# Mutating an antibody Fv against a Bacteroidales winged helix-turn-helix protein

The target is a winged helix-turn-helix domain-containing protein from Bacteroidales: MDKEQIGELAGIIWRTLNEKGKLSFEALLHETMLDSESVSTAIGWLAREDKIRFDEQNGITAFYVYHERYY

The starting binder pairs heavy-chain and light-chain variable domains: VH: EVQLVESGGGLVQPGGSLRLSCAASEFTLSIFPMSWVRQAPGKGLEWVSVINNNGNTNYADSVKGRFTISRDNSKNTLYLQMNSLRAEDTGVYYCARANRILGFYWGQGTLVTVSS VL: DIQMTQSPSSLSASVGDRVTITCQASQDVSSYLNWYQQKPGKAPKLLIFDASRLQTGVPSRFSASGSGTDFTFTISSLQPEDIATYYCHQLDESPYTFGQGTRLEIK

A model of the two together, with the target as the first chain:
Amino acid sequence: MDKEQIGELAGIIWRTLNEKGKLSFEALLHETMLDSESVSTAIGWLAREDKIRFDEQNGITAFYVYHERYY
Amino acid sequence: EVQLVESGGGLVQPGGSLRLSCAASEFTLSIFPMSWVRQAPGKGLEWVSVINNNGNTNYADSVKGRFTISRDNSKNTLYLQMNSLRAEDTGVYYCARANRILGFYWGQGTLVTVSS
Amino acid sequence: DIQMTQSPSSLSASVGDRVTITCQASQDVSSYLNWYQQKPGKAPKLLIFDASRLQTGVPSRFSASGSGTDFTFTISSLQPEDIATYYCHQLDESPYTFGQGTRLEIK
């Protein structure tokens, strides 16, 4: 998997989260029809770019798009 | 820009064979589920086949045993091998990239005509 | 296989009219239902995804709702450029089936 593939995957994961809101890893696999390696890689990329945040409750991690907006 | 370009359509006699190609650009085809969808003249859309990123396939009953979906990752290309063609297989064939909630991203289509 | 039943098969309406198209799935497809517009000689164009989400660049006169088995697509004020065939499409499980289509014409 190269950087262009990772960029494509990151875009898809970001858009899925932007449209669906907070999703767990398992929900992302289901919603995107992507495999575990692809989703994990995209999450790592988005987290490094500070495009998503993590939320953990009861041992389950979920991801969401964070926006700082003017009021 | 993400693009899907189908080719290989044409005129073929009943019982003949044809292979359709779908070249992908600006994305890696093998990491997504890919589908073929067809449309007979004046008729609705009919889903034909899928190949999942893990290589598993599924087919509409109307084509099962006659059509084979495949891909060549080195060429970033999806294929549909169509054997034992019938008049009812006539139509425009689209390739599409699938996503459960974001939908299908479509190519432009290629025309297949099965006629004597 | 999941059967998608779309209604009506064809519809004639005037510019400015509210147009409603329905789609019924033979089993629960959750929210995995899309609406496409197709003009003659063109590939289908995505209008609505995830049952109710408007695709980027699609005019706000288009909307949709539903979940499970019953889905509705609406054009609030019909425009001349909306002449097309409209399809619902489920992505819950393969075969990823389409509705039969609704051909929309202007009176």

Residues are numbered sequentially along each chain, not by an antibody convention. All structures and effects on binding here come from computational prediction, not laboratory measurement.

The target site is mostly helical, with a loop at Met33, Leu34 and Asp35. CDR-H1 covers target Gln5, Glu8, Leu9 and Ile12 and reaches this loop. In CDR-H3, heavy-chain Arg100 lies against target His30, Glu31 and Met33, while CDR-L2 meets target Arg15, Glu19 and Lys20. Each step mutates the baseline, the best design so far, and is compared with it.

1. Carrying heavy-chain F32Y, the modelled complex appears about as stable as the baseline, which is retained. Phe32 rests on target Ile12 and Leu34, whereas tyrosine keeps only Ile12. Nearby, heavy-chain Thr28 switches its hydrogen bond from target Gln5 to Glu8. The added hydroxyl seems tolerated.

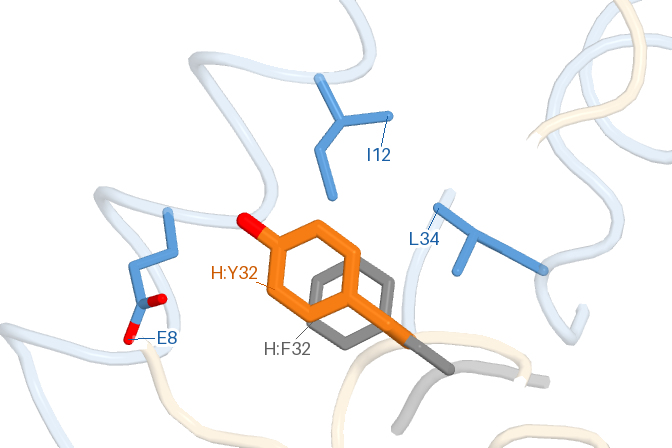
Heavy-chain F32Y, with the old side chain gray, the new one orange, and target Glu8, Ile12 and Leu34 blue. The close-ups each come from a single predicted structure, whose polar contacts are dashed; the text follows the consensus of the predictions, so the two can differ.

2. For light-chain D50E, the computed outcome is negative for binding, and the mutation is dropped. Asp50 in CDR-L2 forms a salt bridge with target Lys20; the variant cannot be placed reliably. Since glutamate keeps the charge, its extra length may be the difficulty.

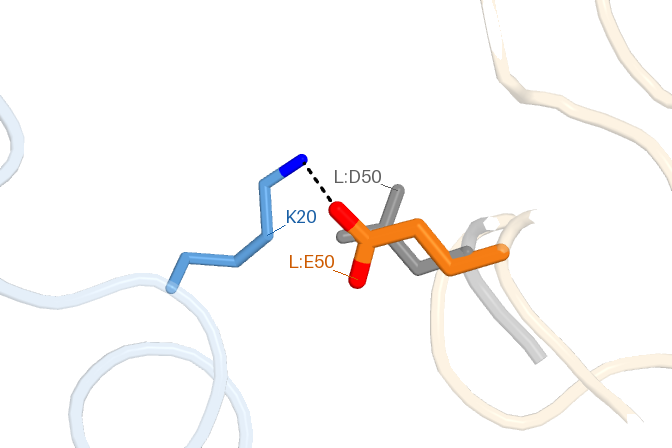
Light-chain D50E beside target Lys20.

3. Heavy-chain N53D, N99G and I101V together are predicted to disfavor binding and are discarded. Asp53 hydrogen-bonds to the backbone of target Asp35 but brings two negative charges close. Gly99 makes little contact, and Val101 keeps target Thr16 while trading Lys20 for Glu31. Repulsion is a plausible cause, though not isolated.

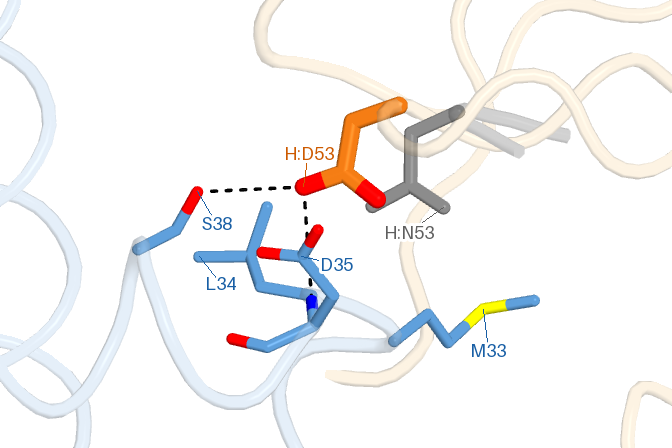
Heavy-chain N53D with target Met33, Leu34, Asp35 and Ser38.

4. The variant with heavy-chain T28S and P33M and light-chain S94L falls far below the baseline in predicted binding and is set aside. Thr28 and Pro33 ordinarily contact target Gln5 and Met33, respectively, while Ser94 has no steady partner. No dependable pose emerges to show which replacement matters.

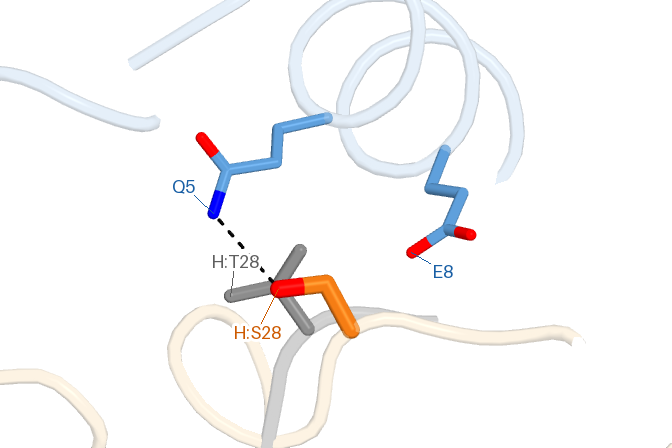
Heavy-chain T28S near target Gln5 and Glu8.

5. With heavy-chain N53G and L102Y, the modelled complex appears roughly as stable as the baseline, so neither is kept. Leu102 lies against target Arg15; tyrosine preserves this, hydrogen-bonds to its backbone and reaches target Glu19. Gly53, like asparagine, only grazes the target loop. Losses elsewhere, including heavy-chain Phe32 against target Leu34, may offset the gains.

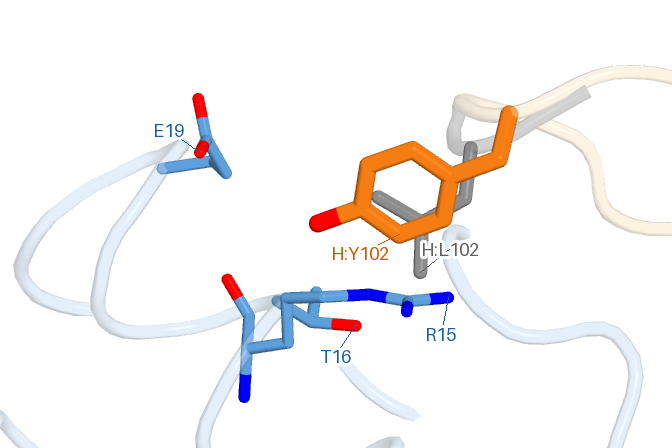
Heavy-chain L102Y with target Arg15, Thr16 and Glu19.

6. For heavy-chain I101T with light-chain L91I and Y96T, computed binding is essentially flat, and the baseline stands. Thr101 keeps isoleucine's contacts with target Thr16 and Lys20 and adds a hydrogen bond to Glu31. Both light-chain positions lose touch with target Met33, perhaps cancelling that gain.

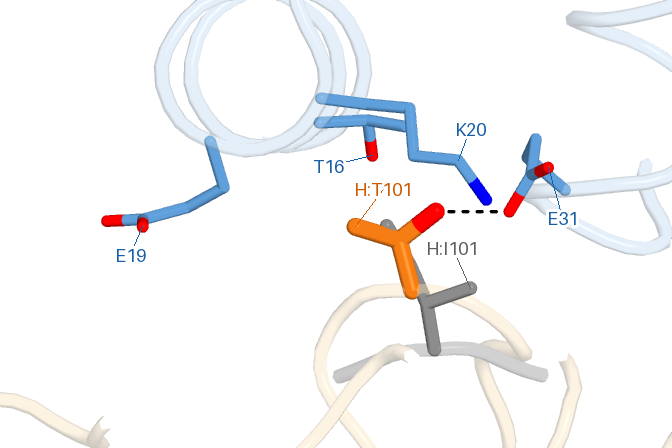
Heavy-chain I101T among target Thr16, Glu19, Lys20 and Glu31.

7. Heavy-chain I31V and R100L with light-chain S31N are predicted to disfavor binding strongly and are dropped. In the baseline, Ile31 touches target Leu9, Ser31 grazes target Lys20, and Arg100 hydrogen-bonds to the backbone of target His30. Leucine's side chain cannot make that bond, a possible explanation, although the variant's pose is uncertain.

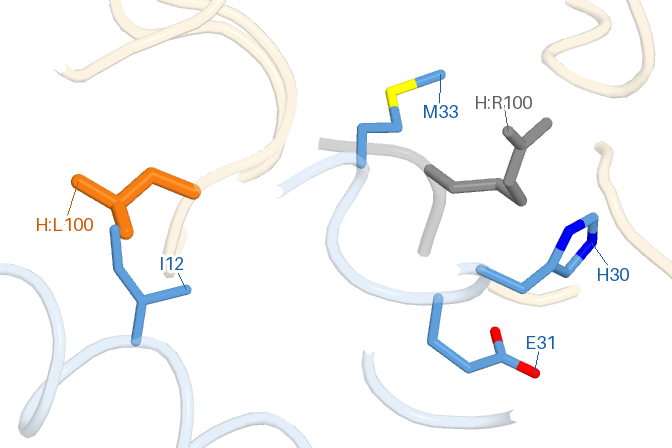
Heavy-chain R100L, overlaid on the earlier pose, with target Ile12, His30, Glu31 and Met33.

8. The variant combining heavy-chain I31Y and N99V with light-chain Y32K greatly underperforms the baseline in predicted binding and is rejected. It removes the light-chain tyrosine that contacts and hydrogen-bonds to target His30 and Glu31, enlarges the residue facing target Leu9, and replaces the lightly engaged Asn99. Without a reliable structure, the cause remains open.

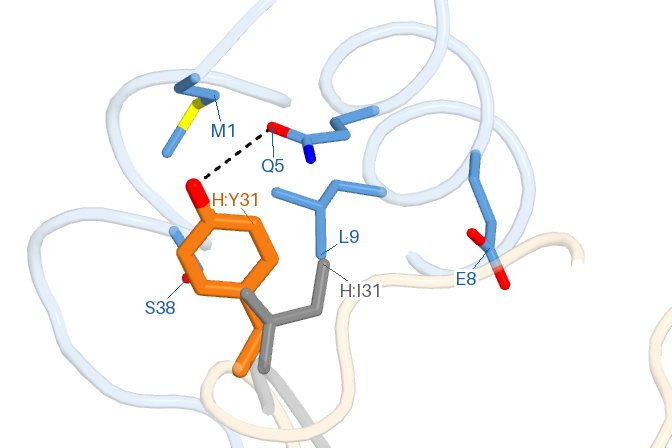
Heavy-chain I31Y with target Gln5, Glu8 and Leu9.

9. Carrying heavy-chain F27M and I31V, the complex has about the same predicted stability, leaving the baseline unchanged. Met27 loses most of phenylalanine's contact with target Glu8, while Val31 keeps target Leu9 and adds Gln5. Valine's acceptance here suggests that it does not by itself explain step 7.

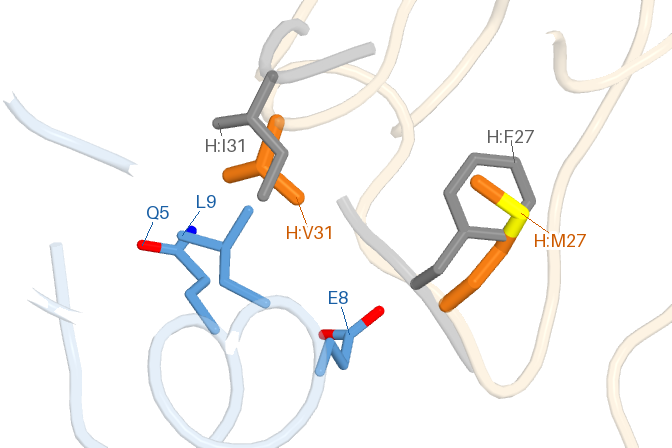
Heavy-chain I31V and F27M beside target Gln5, Glu8 and Leu9.

10. For heavy-chain I31D and N53G with light-chain R53K, the computed outcome is sharply negative for binding, and none is kept. The pose is unresolved, as is the fate of the hydrogen bond from light-chain Arg53 to the backbone of target Glu19. Aspartate may be poorly suited beside hydrophobic target Leu9, but is not tested alone.

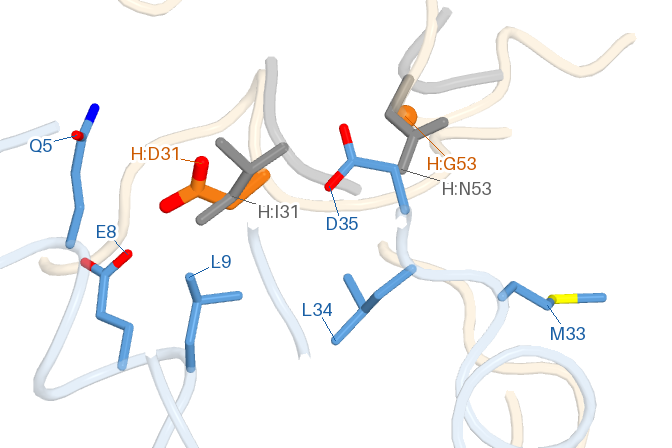
Heavy-chain I31D and N53G, overlaid on the earlier pose, with target Gln5, Leu9, Leu34 and Asp35.

11. Heavy-chain R100Y and light-chain D50N are expected to disfavor binding greatly and are discarded. They remove both the arginine lying across target His30, Glu31 and Met33 and the negative charge paired with target Lys20. Either loss could matter, and no trustworthy pose is available to distinguish them.

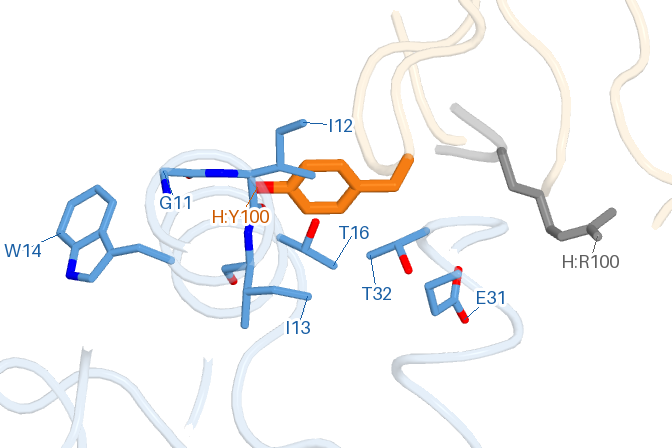
Heavy-chain R100Y, overlaid on the earlier pose, with target Ile12, Thr16, Glu31 and Thr32.

12. The variant with heavy-chain A98P and light-chain Y96R trails the baseline by far in predicted binding and is dropped. Ala98 brushes target Met33, and Tyr96 rests against it. Proline may distort CDR-H3, or charged arginine may suit methionine poorly; the variant's placement is too uncertain to tell.

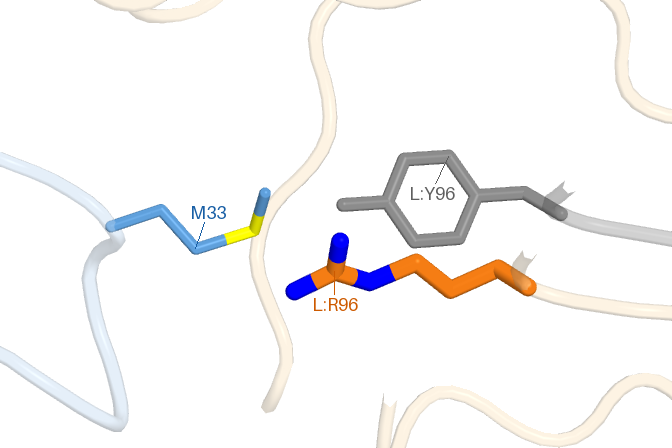
Light-chain Y96R beside target Met33.

13. Carrying light-chain R53K alone, the modelled complex appears more stable, and this variant becomes the baseline. Arginine hydrogen-bonds to the backbone of target Glu19, whereas lysine lies against that residue. The smaller cation may fit better beside the glutamate. By inference, the loss in step 10 involves the accompanying mutations.

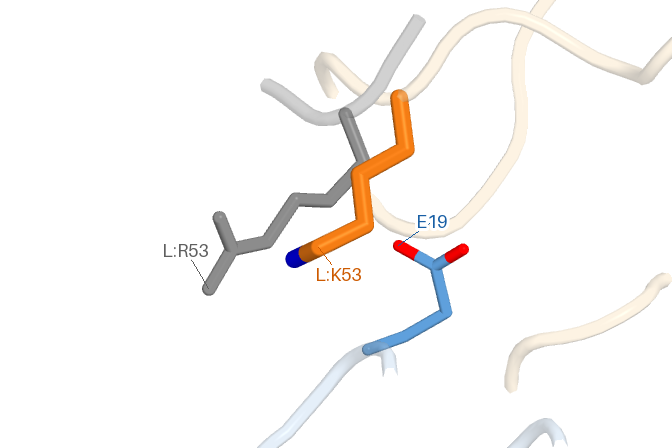
Light-chain R53K beside target Glu19.

14. For heavy-chain I31V, F32Y and N52L, the computed outcome is positive for binding, and all three enter the baseline. Val31 contacts target Gln5 as well as Leu9, Tyr32 keeps target Ile12 but releases Leu34, and Leu52 newly brushes target Met33. Unmutated heavy-chain Asn53 now meets target Leu34 and hydrogen-bonds to Ser38 and the Asp35 backbone, although light-chain Gln55 loses its bond to target Arg15. Closer engagement of CDR-H2 may explain the gain, which belongs to the combination.

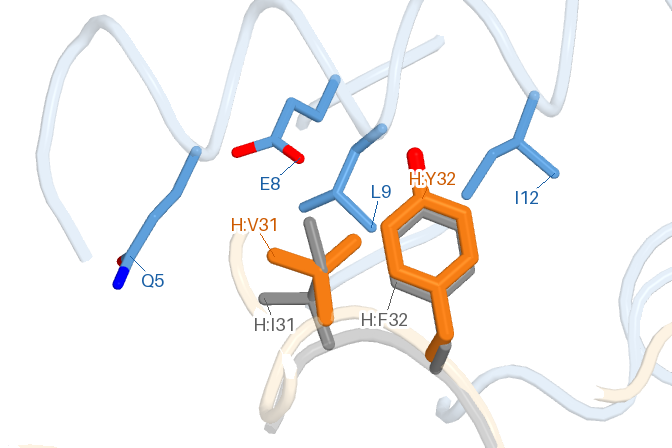
Heavy-chain I31V and F32Y, with the old binder overlaid on the new pose, near target Gln5, Glu8, Leu9 and Ile12.

15. Heavy-chain R100K is predicted to disfavor binding, so arginine stays. Lysine retains the charge and the packing against target His30, Glu31 and Met33, but hydrogen-bonds to the His30 side chain instead of its backbone. Arginine's reach and hydrogen-bonding geometry therefore seem to matter, consistent with steps 7 and 11.

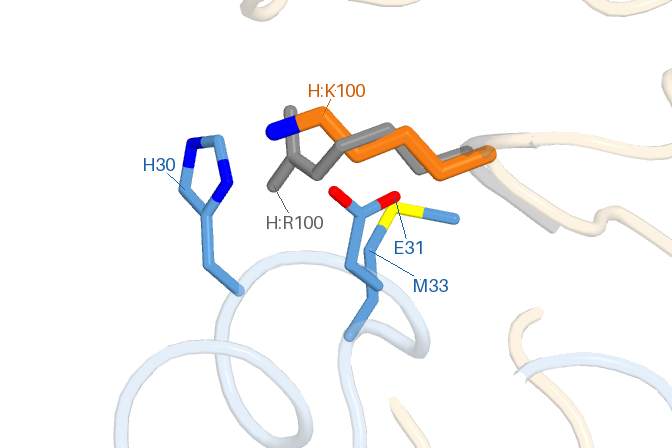
Heavy-chain R100K with target His30, Glu31 and Met33.

16. The heavy-chain F27W variant underperforms the baseline in predicted binding and is set aside. Phe27 by now only skims target Glu8, as does tryptophan. Heavy-chain Tyr32 even gains a hydrogen bond to that glutamate, so the contacts do not explain the decline.

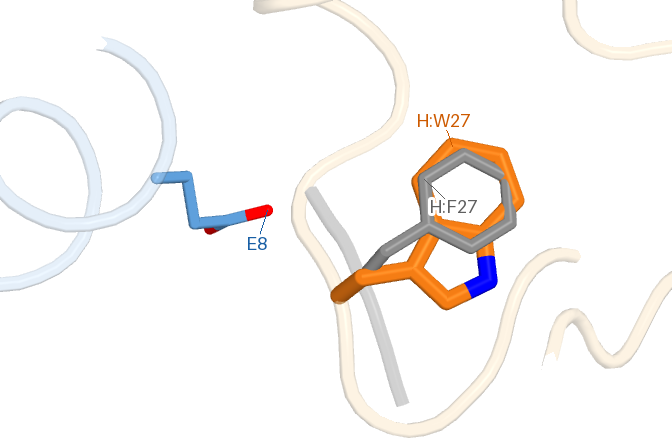
Heavy-chain F27W near target Glu8.

17. With heavy-chain T28I and light-chain Y32E, the modelled complex appears less stable, and the baseline stands. Ile28 contacts target Glu4, Gln5 and Glu8 but lacks threonine's side-chain hydrogen bond to Glu8. Glu32 gives up tyrosine's packing and hydrogen bonds with target His30 and Glu31 and puts a like charge near the latter. Both mutations may contribute.

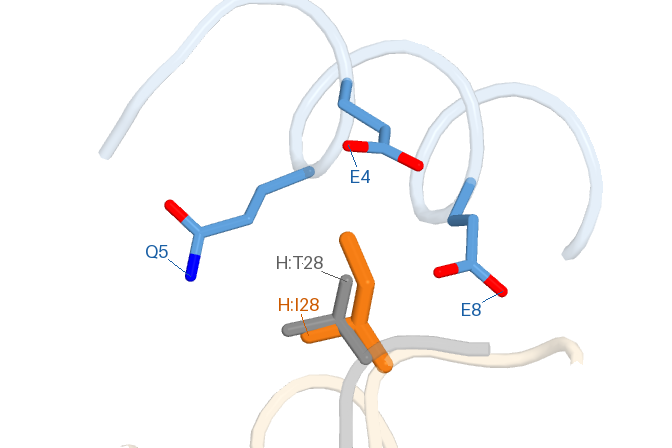
Heavy-chain T28I with target Glu4, Gln5 and Glu8.

18. For heavy-chain N99S with light-chain V29I, the computed outcome is positive for binding, and both join the baseline. Asn99 lightly touches target Ile12, Glu31 and Met33, whereas serine has no steady target contact; nor does either residue at light-chain position 29. The contacts leave this gain unexplained, though an effect on loop shape is possible.

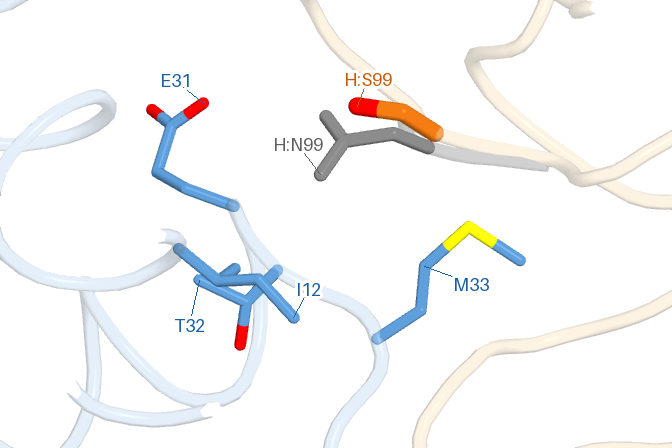
Heavy-chain N99S with target Ile12, Glu31, Thr32 and Met33.

The best design overall comes from step 18 and far exceeds the start in predicted binding. It carries heavy-chain I31V, F32Y, N52L and N99S and light-chain V29I and R53K, and its interface is modelled with confidence.

Its sequence is: VH: EVQLVESGGGLVQPGGSLRLSCAASEFTLSVYPMSWVRQAPGKGLEWVSVILNNGNTNYADSVKGRFTISRDNSKNTLYLQMNSLRAEDTGVYYCARASRILGFYWGQGTLVTVSS VL: DIQMTQSPSSLSASVGDRVTITCQASQDISSYLNWYQQKPGKAPKLLIFDASKLQTGVPSRFSASGSGTDFTFTISSLQPEDIATYYCHQLDESPYTFGQGTRLEIK

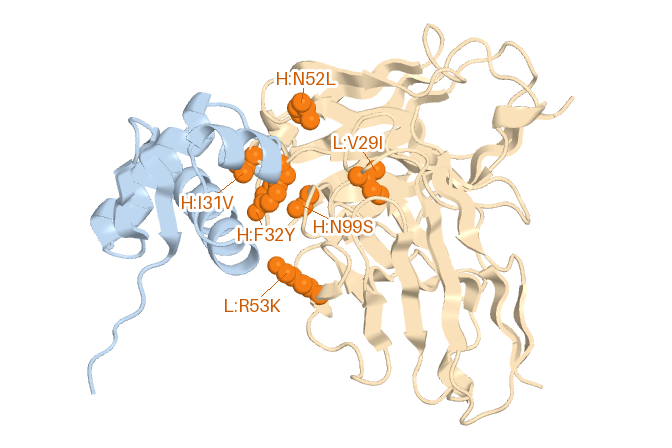
The final complex, with the target pale blue, the binder pale orange, and side chains that differ from the start as orange spheres.

Against this target, the predictions favor charged side chains of particular shapes, as single mutations show. Arginine suits heavy-chain 100, spanning target His30, Glu31 and Met33. Aspartate suits light-chain 50, paired with target Lys20, and lysine suits light-chain 53, which forms a salt bridge with target Glu19 in the final model.

Other preferences rest mainly on combined mutations and modelled contacts. On the heavy chain, they are threonine at 28 to bond with target Glu8, a compact hydrophobic residue at 31 against target Leu9, an aromatic ring at 32 over target Ile12, and neutral, polar asparagine at 53 beside target Asp35 and Ser38. Light-chain Tyr32 meets target His30 and Glu31, while heavy-chain Pro33 and light-chain Tyr96 supply nonpolar surface for target Met33.

The predictions discourage replacing heavy-chain Arg100, lengthening light-chain Asp50 and placing tryptophan at heavy-chain 27. More tentatively, they disfavor acidic side chains facing target Leu9, Glu31 or Asp35.